Substitutions in a nanobody designed against LptA

The target was LptA from Desulfurispira natronophila, a lipopolysaccharide transport protein. The site lay across several strands and neighboring loops, mixing aromatic, aliphatic and charged side chains.

Target sequence: MLTYWVSATYANTVNRSTVESDHLEISAQTGESKFWGNVVFESPQYLLYSGYLLVKSQKDDGDRWQVKELHAWDEVRLLYEDKRGFSDELFYYHDEQIIELVGNARLVDNTGSMEAPLITIYEPTGEVVVKGDEHQRIRVIFED

Starting nanobody: EVQLVESGGGLVQAGGSLRLSCVASGITIENNRLAWYRQPPGNERDWVATITPSLSYSADSVKGRFTVSRDNAKNTLYLQMNSLEPEDTATYYCWDINNVIWGQGTLVTVSS

Folding the sequences together gives this model.
């Protein structure tokens, strides 16, 4: 069986990002690209692994495609700085410069971990905001 | 008062079908990201399906059997469950991701 390796490169405001996957479907009308099968999204700041990734793009003033949104699901794993994130889904919004780990979210580093239904990372600062609810309270574990 | 209320759960034989409803009040769900989760007895909540303004998708364990949809005029989220199996037994919750609001759940029991 022949397996085709698929990759795509997107221009961001400062640096390029790449996507590798087993499959790709592109809609020129909507600017959406759907990747699936062992997806790896790589940017200068983070690595994202998932079973599926939807990339929403728009043309900028220079007539180049710019990533506006990412939406990942199926075994989501994020490597960001010294942290590893896990969740059911992930959303990235370029204009807000945020990454959301959504559903059974967990963020882990050498000093501990946190768990919540929603964890938000503010990309420019690395600030992390964690939201719980009555069904899934926030849990933080400190390792020493 | 903002709330999500699930209904449509019950006892069903394996191979059967159910449609769950989640009616929102106090908020409008039209442009929101919405999900179904389920909690099997004694276990954590598992993701089932999500609908966004542009697409819908589901966990591999229910793919092809469960379909999420919404009716914006009725402010209601649906989960159509076909070919039900005993392992689908759980309390099903709807979740408005944008507002971080859960419903109270509806129990689905699938007997062999």
């Amino acid at each position: 069986m022949l397996t085709y390796w698929v990759s795509a490169t997107y221009a961001n405001t400062v640096n390029r990002s790449t996507v590798e996957s087993d499959h790709l479907e592109i809609s020129a009308q909507t600017g959406e690209s759907k990747f699936w099968g062992n997806v790896v999204f790589e940017s200068p700041q983070y690595l994202l692994y998932s079973g599926y990734l939807l990339v929403k793009s728009q043309k900028d003033d220079g007539d180049r495609w710019q990533v506006k949104e990412l939406h990942a699901w199926d075994e989501v794993r994020l490597l960001y700085e010294d942290k590893r994130g896990f969740s059911d889904e992930l959303f990235y919004y370029h204009d807000e410069q945020i990454i959301e780990l959504v559903g059974n979210a967990r963020l882990v580093d050498n000093t501990g971990s946190m768990e919540a239904p929603l964890i938000t990372i503010y990309e420019p600062t690395g600030e992390v905001v964690v939201k719980g609810d009555e069904h899934q309270r926030i849990r933080v574990i400190f390792e020493d | 008062e903002v709330q999500l209320v699930e209904s449509g759960g019950g006892l069903v034989q394996a191979g059967g079908s159910l449609r769950l409803s989640c009616v929102a009040s106090g908020i409008t769900i039209e442009n929101n990201r919405l999900a179904w989760y389920r909690q099997p007895p004694g276990n954590e909540r598992d993701w089932v399906a999500t609908i966004t303004p542009s697409l819908s998708y589901s966990a591999d364990s229910v793919k092809g059997r469960f379909t999420v949809s919404r009716d914006n005029a009725k402010n209601t989220l649906y989960l159509q469950m076909n070919s039900l199996e005993p392992e689908d037994t759980a309390t099903y919750y709807c979740w408005d991701i944008n507002n971080v609001i859960w419903g109270q759940g509806t129990l689905v029991t699938v007997s062999s």

Every structure and outcome here was computed, and none was measured. Residues are numbered sequentially along each chain, not by an antibody scheme.

The first round made T50R and S54Q in the binder's CDR2, where Thr50 hydrogen-bonded to target Glu89 and Ser54 to target Lys56. At first pass, the pair seemed to hurt predicted binding badly. No reliable pose emerged, and neither substitution could be blamed alone. The starting design remained the incumbent, the best so far.

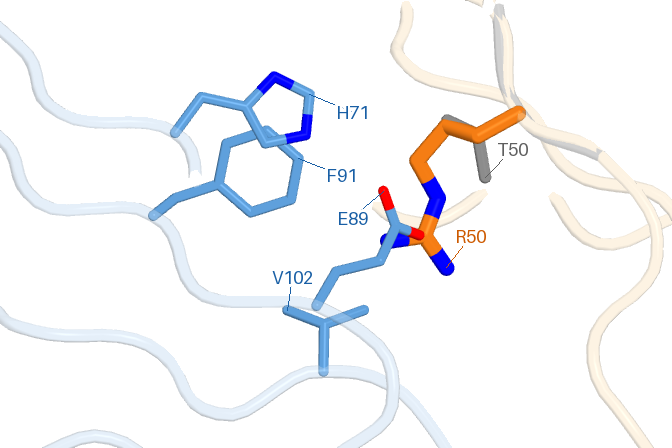
T50R overlaid on the earlier pose, old side chain gray and new orange, with target His71, Glu89, Phe91 and Val102 in blue. Dashes in these pictures mark polar contacts in a single prediction; the text follows the consensus of the predictions, so the two can differ.

The next round paired T50R with T52F, replacing a CDR2 threonine that only grazed target His71 and Phe91. This variant was predicted to bind far less strongly than the incumbent. It too could not be placed reliably, casting suspicion on the shared arginine, perhaps too long despite a charge complementary to target Glu89.

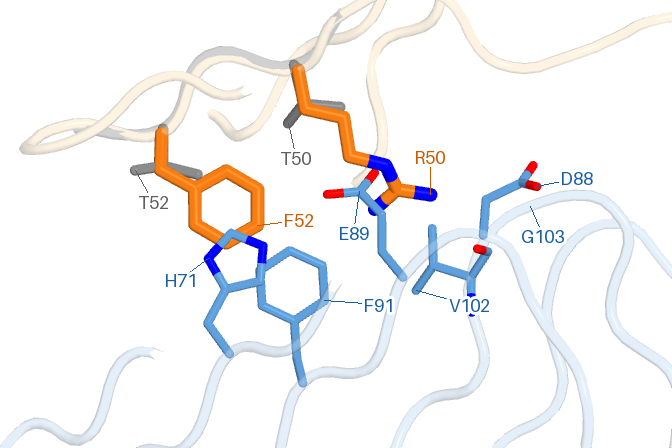
T50R and T52F overlaid on the earlier pose, with target His71, Asp88, Glu89, Phe91, Val102 and Gly103.

T50P then changed only the threonine bonded to target Glu89. Should the binder carry it, affinity was expected to fall steeply. No convincing complex formed. Proline lacks a hydroxyl and constrains the backbone, and either could have mattered.

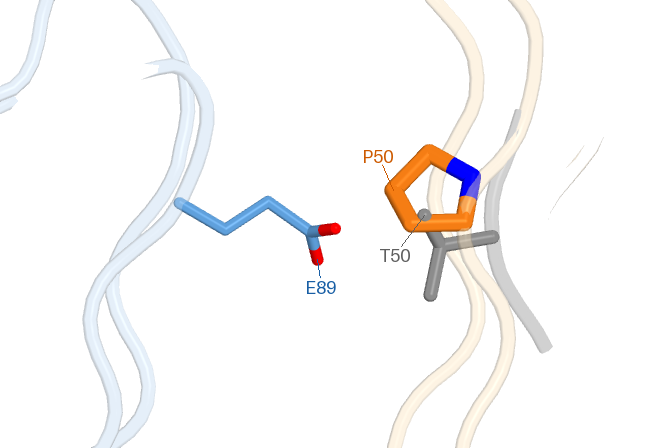
T50P overlaid on the earlier pose, beside target Glu89.

T52I and S54D replaced the threonine near target Phe91 and the serine bonded to target Lys56. The pair seemed to help predicted binding, and the variant became the incumbent. Binder Ile52 rested against target Phe91, while binder Asp54 found no lasting partner. Hydrophobic packing was a plausible reason, though neither substitution was tested alone.

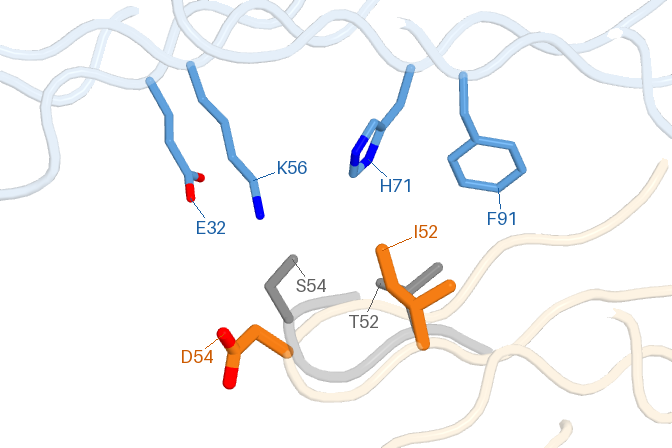
T52I and S54D with target Glu32, Lys56, His71 and Phe91.

On that background, T50V and I52W altered the residues touching target Glu89 and Phe91. The variant was modelled as binding far more weakly than the incumbent. Its placement was uncertain. Valine keeps threonine's shape without its hydrogen bond, and tryptophan may have been too bulky.

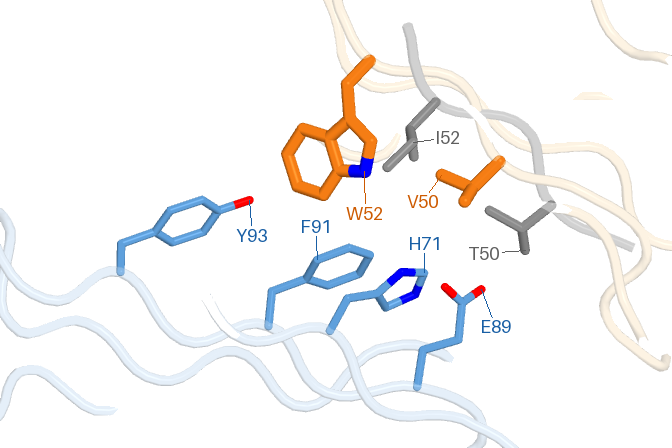
I52W and T50V with target His71, Glu89, Phe91 and Tyr93.

N32S changed a CDR1 asparagine with no persistent target contact. With it, affinity was predicted to hold steady, and the incumbent stayed. The serine was equally unengaged. New contacts elsewhere, from binder Asp60 to target Tyr52 and binder Val100 to target Pro117 and Leu118, brought no evident benefit.

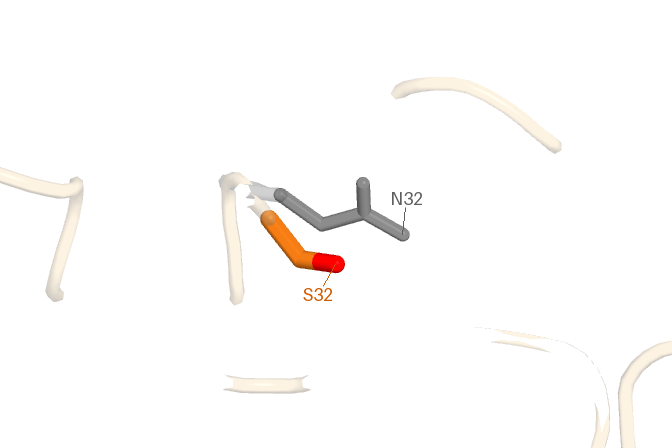
N32S, with no target residue close enough to draw.

R33Y and L55V followed. In CDR1, Arg33 lay against target Phe91 and formed a salt bridge with target Glu100, while CDR2's Leu55 touched target Trp73. The pair appeared to hurt predicted binding severely. No dependable pose remained, possibly because tyrosine lacked the charge, valine the reach, or both.

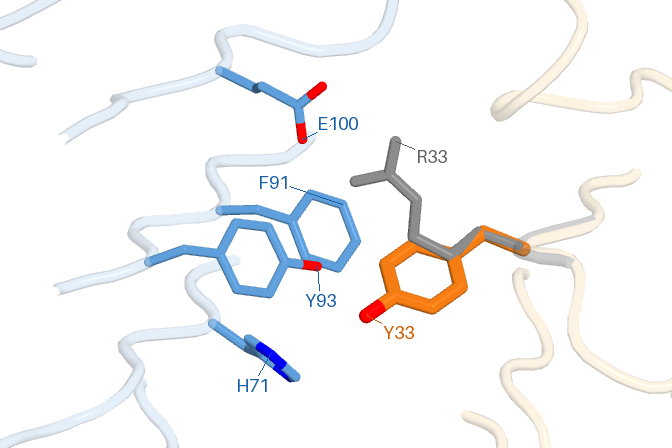
R33Y overlaid on the earlier pose, with target His71, Phe91, Tyr93 and Glu100.

Y57F removed the hydroxyl from a CDR2 tyrosine that contacted target Trp73 and hydrogen-bonded to target Glu89. The variant was predicted to bind about as strongly as the incumbent and was not kept. The phenylalanine sat against target Leu54, His71 and Trp73, suggesting that the hydrogen bond was dispensable while a ring filled this spot.

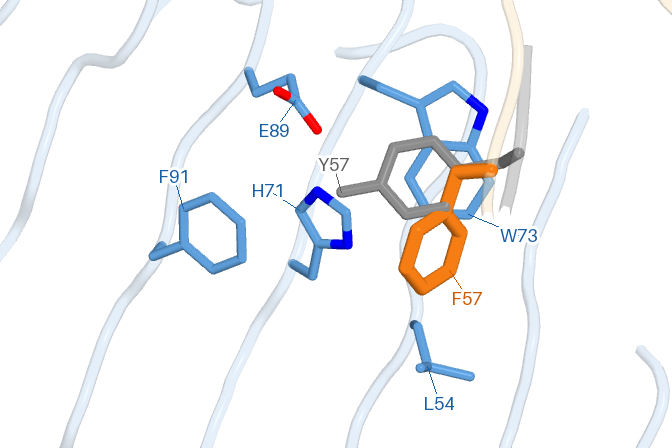
Y57F with target Leu54, His71, Trp73, Glu89 and Phe91.

T50A and Y57L replaced both binder residues that hydrogen-bonded to target Glu89. Should the binder carry the pair, its affinity was expected to fall. The alanine hardly reached that glutamate, and the leucine met target His71 and Trp73. Leaving the carboxylate without either partner may have been costly, as may losing the ring.

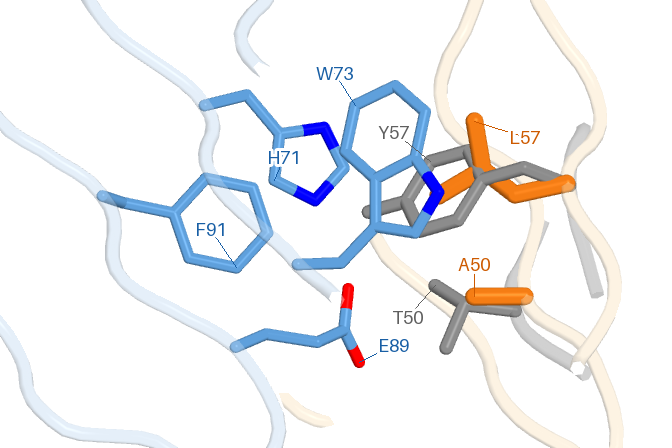
Y57L and T50A with target His71, Trp73, Glu89 and Phe91.

Y57R exchanged the same tyrosine, beside target Trp73 and Glu89, for a positive side chain. It seemed to hurt predicted binding greatly. The arginine touched target Leu54, His71 and Trp73, just as phenylalanine had, so contacts alone did not explain the result. It made no salt bridge, and perhaps left a charge poorly solvated.

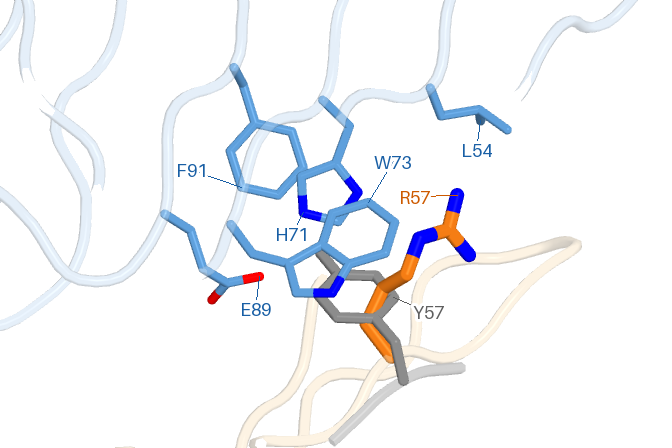
Y57R with target Leu54, His71, Trp73, Glu89 and Phe91.

I52Y and Y57Q changed the binder residues lying against target Phe91 and Trp73, respectively. In the model, this variant bound less strongly than the incumbent. The new tyrosine hydrogen-bonded to target His71, and the glutamine to target Lys34 while touching His71 and Trp73. These polar bonds apparently did not repay the loss of the isoleucine's packing or of binder Tyr57.

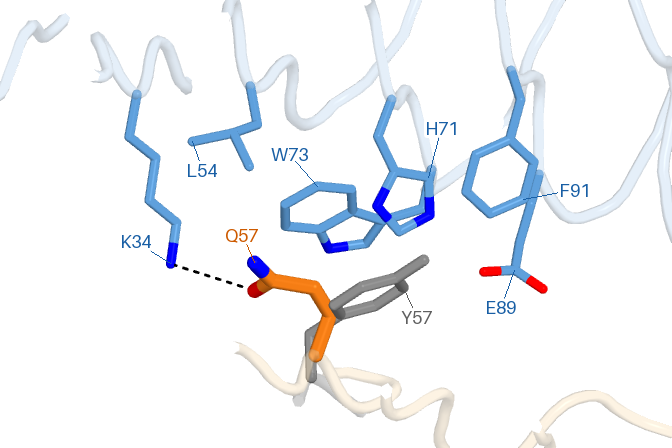
Y57Q with target Lys34, Leu54, His71, Trp73, Glu89 and Phe91.

R33Y and V100N replaced the arginine paired with target Glu100 and a CDR3 valine touching target Lys131. With both, affinity was predicted to drop sharply. The binder found no trustworthy pose. Both R33Y variants had fared alike, which implicated that substitution without isolating it.

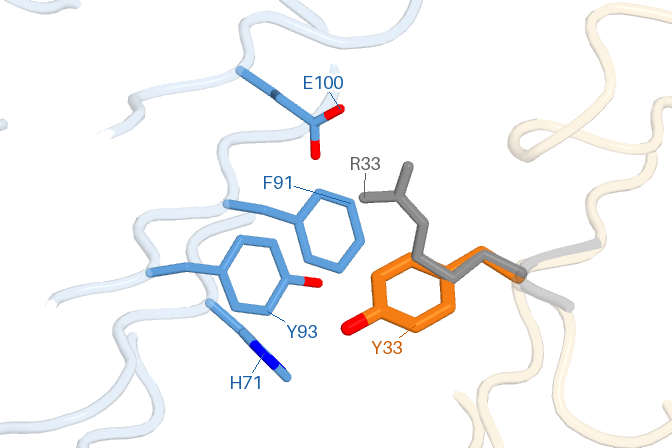
R33Y overlaid on the earlier pose, near target His71, Phe91, Tyr93 and Glu100.

R33N changed that arginine alone, beside target Phe91 and Glu100. The substitution seemed to hurt predicted binding. The asparagine still touched target Phe91 and hydrogen-bonded to target Tyr93, but the salt bridge was gone, suggesting that the charge mattered.

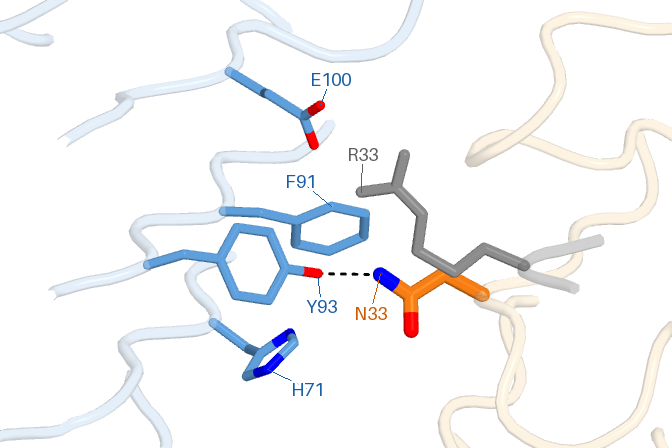
R33N with target His71, Phe91, Tyr93 and Glu100.

V100F enlarged the CDR3 valine that touched target Lys131. The variant was predicted to bind more strongly than the incumbent and replaced it. The ring spread across target Pro117, Leu118, Lys131, Gly132 and Asp133, probably burying surface that valine could not cover. In the binder's framework, Arg45 also gained a salt bridge to target Asp133, Tyr37 reached target Gly103, and Tyr93 met target His135.

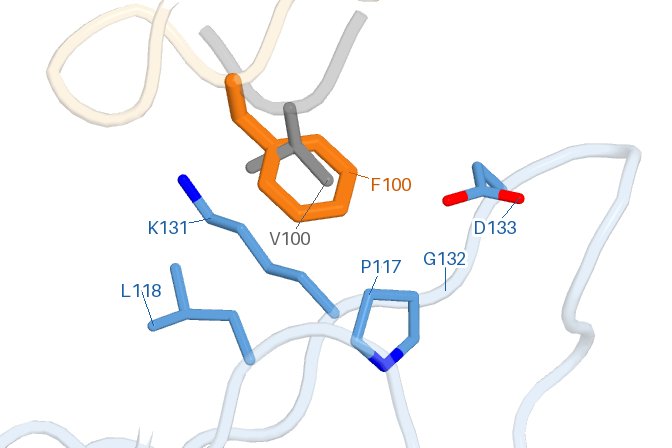
V100F with target Pro117, Leu118, Lys131, Gly132 and Asp133.

W95Y changed a CDR3 tryptophan that covered target Val102, Gly103 and Pro117. Should the binder carry it, affinity was expected to decline. The tyrosine merely brushed target Val102, so a single ring was probably too small for this patch.

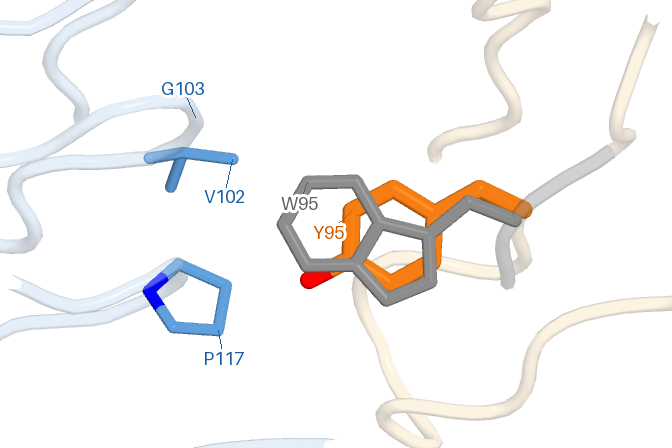
W95Y with target Val102, Gly103 and Pro117.

N98D replaced a CDR3 asparagine that had no regular partner on the target. It seemed neutral for predicted binding and was not adopted. The aspartate made no lasting contact either, which likely explained the indifference.

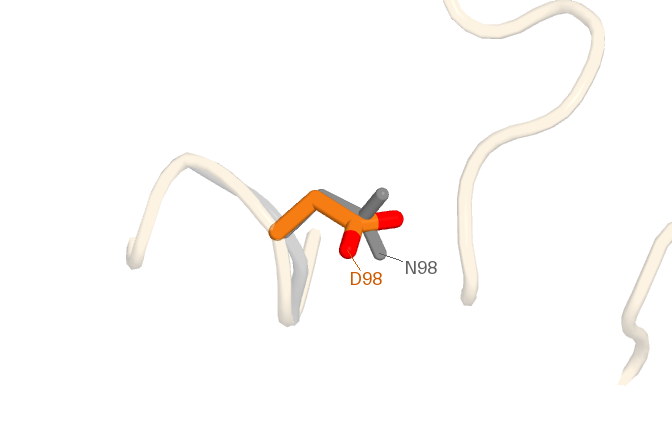
N98D, with no target residue near enough to show.

The best design overall carried T52I, S54D and V100F. It had a confidently modelled interface and was predicted to bind far better than the starting nanobody.

Final nanobody: EVQLVESGGGLVQAGGSLRLSCVASGITIENNRLAWYRQPPGNERDWVATIIPDLSYSADSVKGRFTVSRDNAKNTLYLQMNSLEPEDTATYYCWDINNFIWGQGTLVTVSS

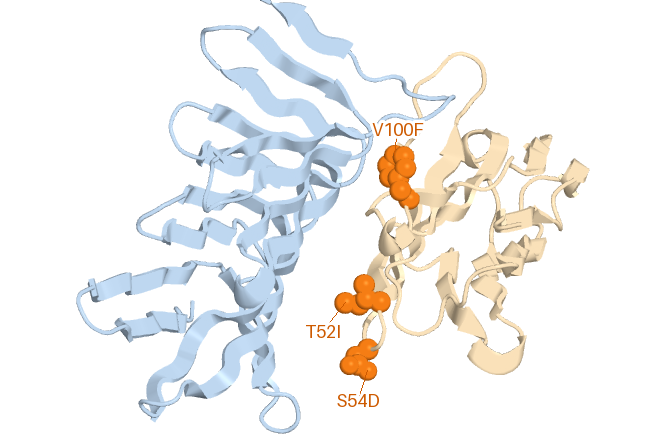
The final complex, target pale blue and binder pale orange, with side chains that differ from the start as orange spheres.

Against this target, the predictions favored broad nonpolar contact around a few polar anchors. In the binder's CDR3, that meant large aromatics: Trp95 over target Val102, Gly103 and Pro117, and Phe100 across target Pro117, Leu118 and Lys131. In CDR2, they favored tyrosine or phenylalanine at 57 against target Trp73 and, less certainly, isoleucine at 52 near target His71 and Phe91. The apparent anchors were binder Arg33, offering a positive charge to target Glu100, and binder Thr50, offering a compact hydroxyl side chain to target Glu89. Binder framework residues Tyr37, Arg45, Trp47 and Trp102 also lined the interface but were never varied.

The predictions disfavored proline at binder position 50, arginine at 57, a smaller ring at 95, and every variant lacking Arg33 or Thr50. The substitutions at binder positions 32 and 98, which made no steady contact, offered no predicted gain.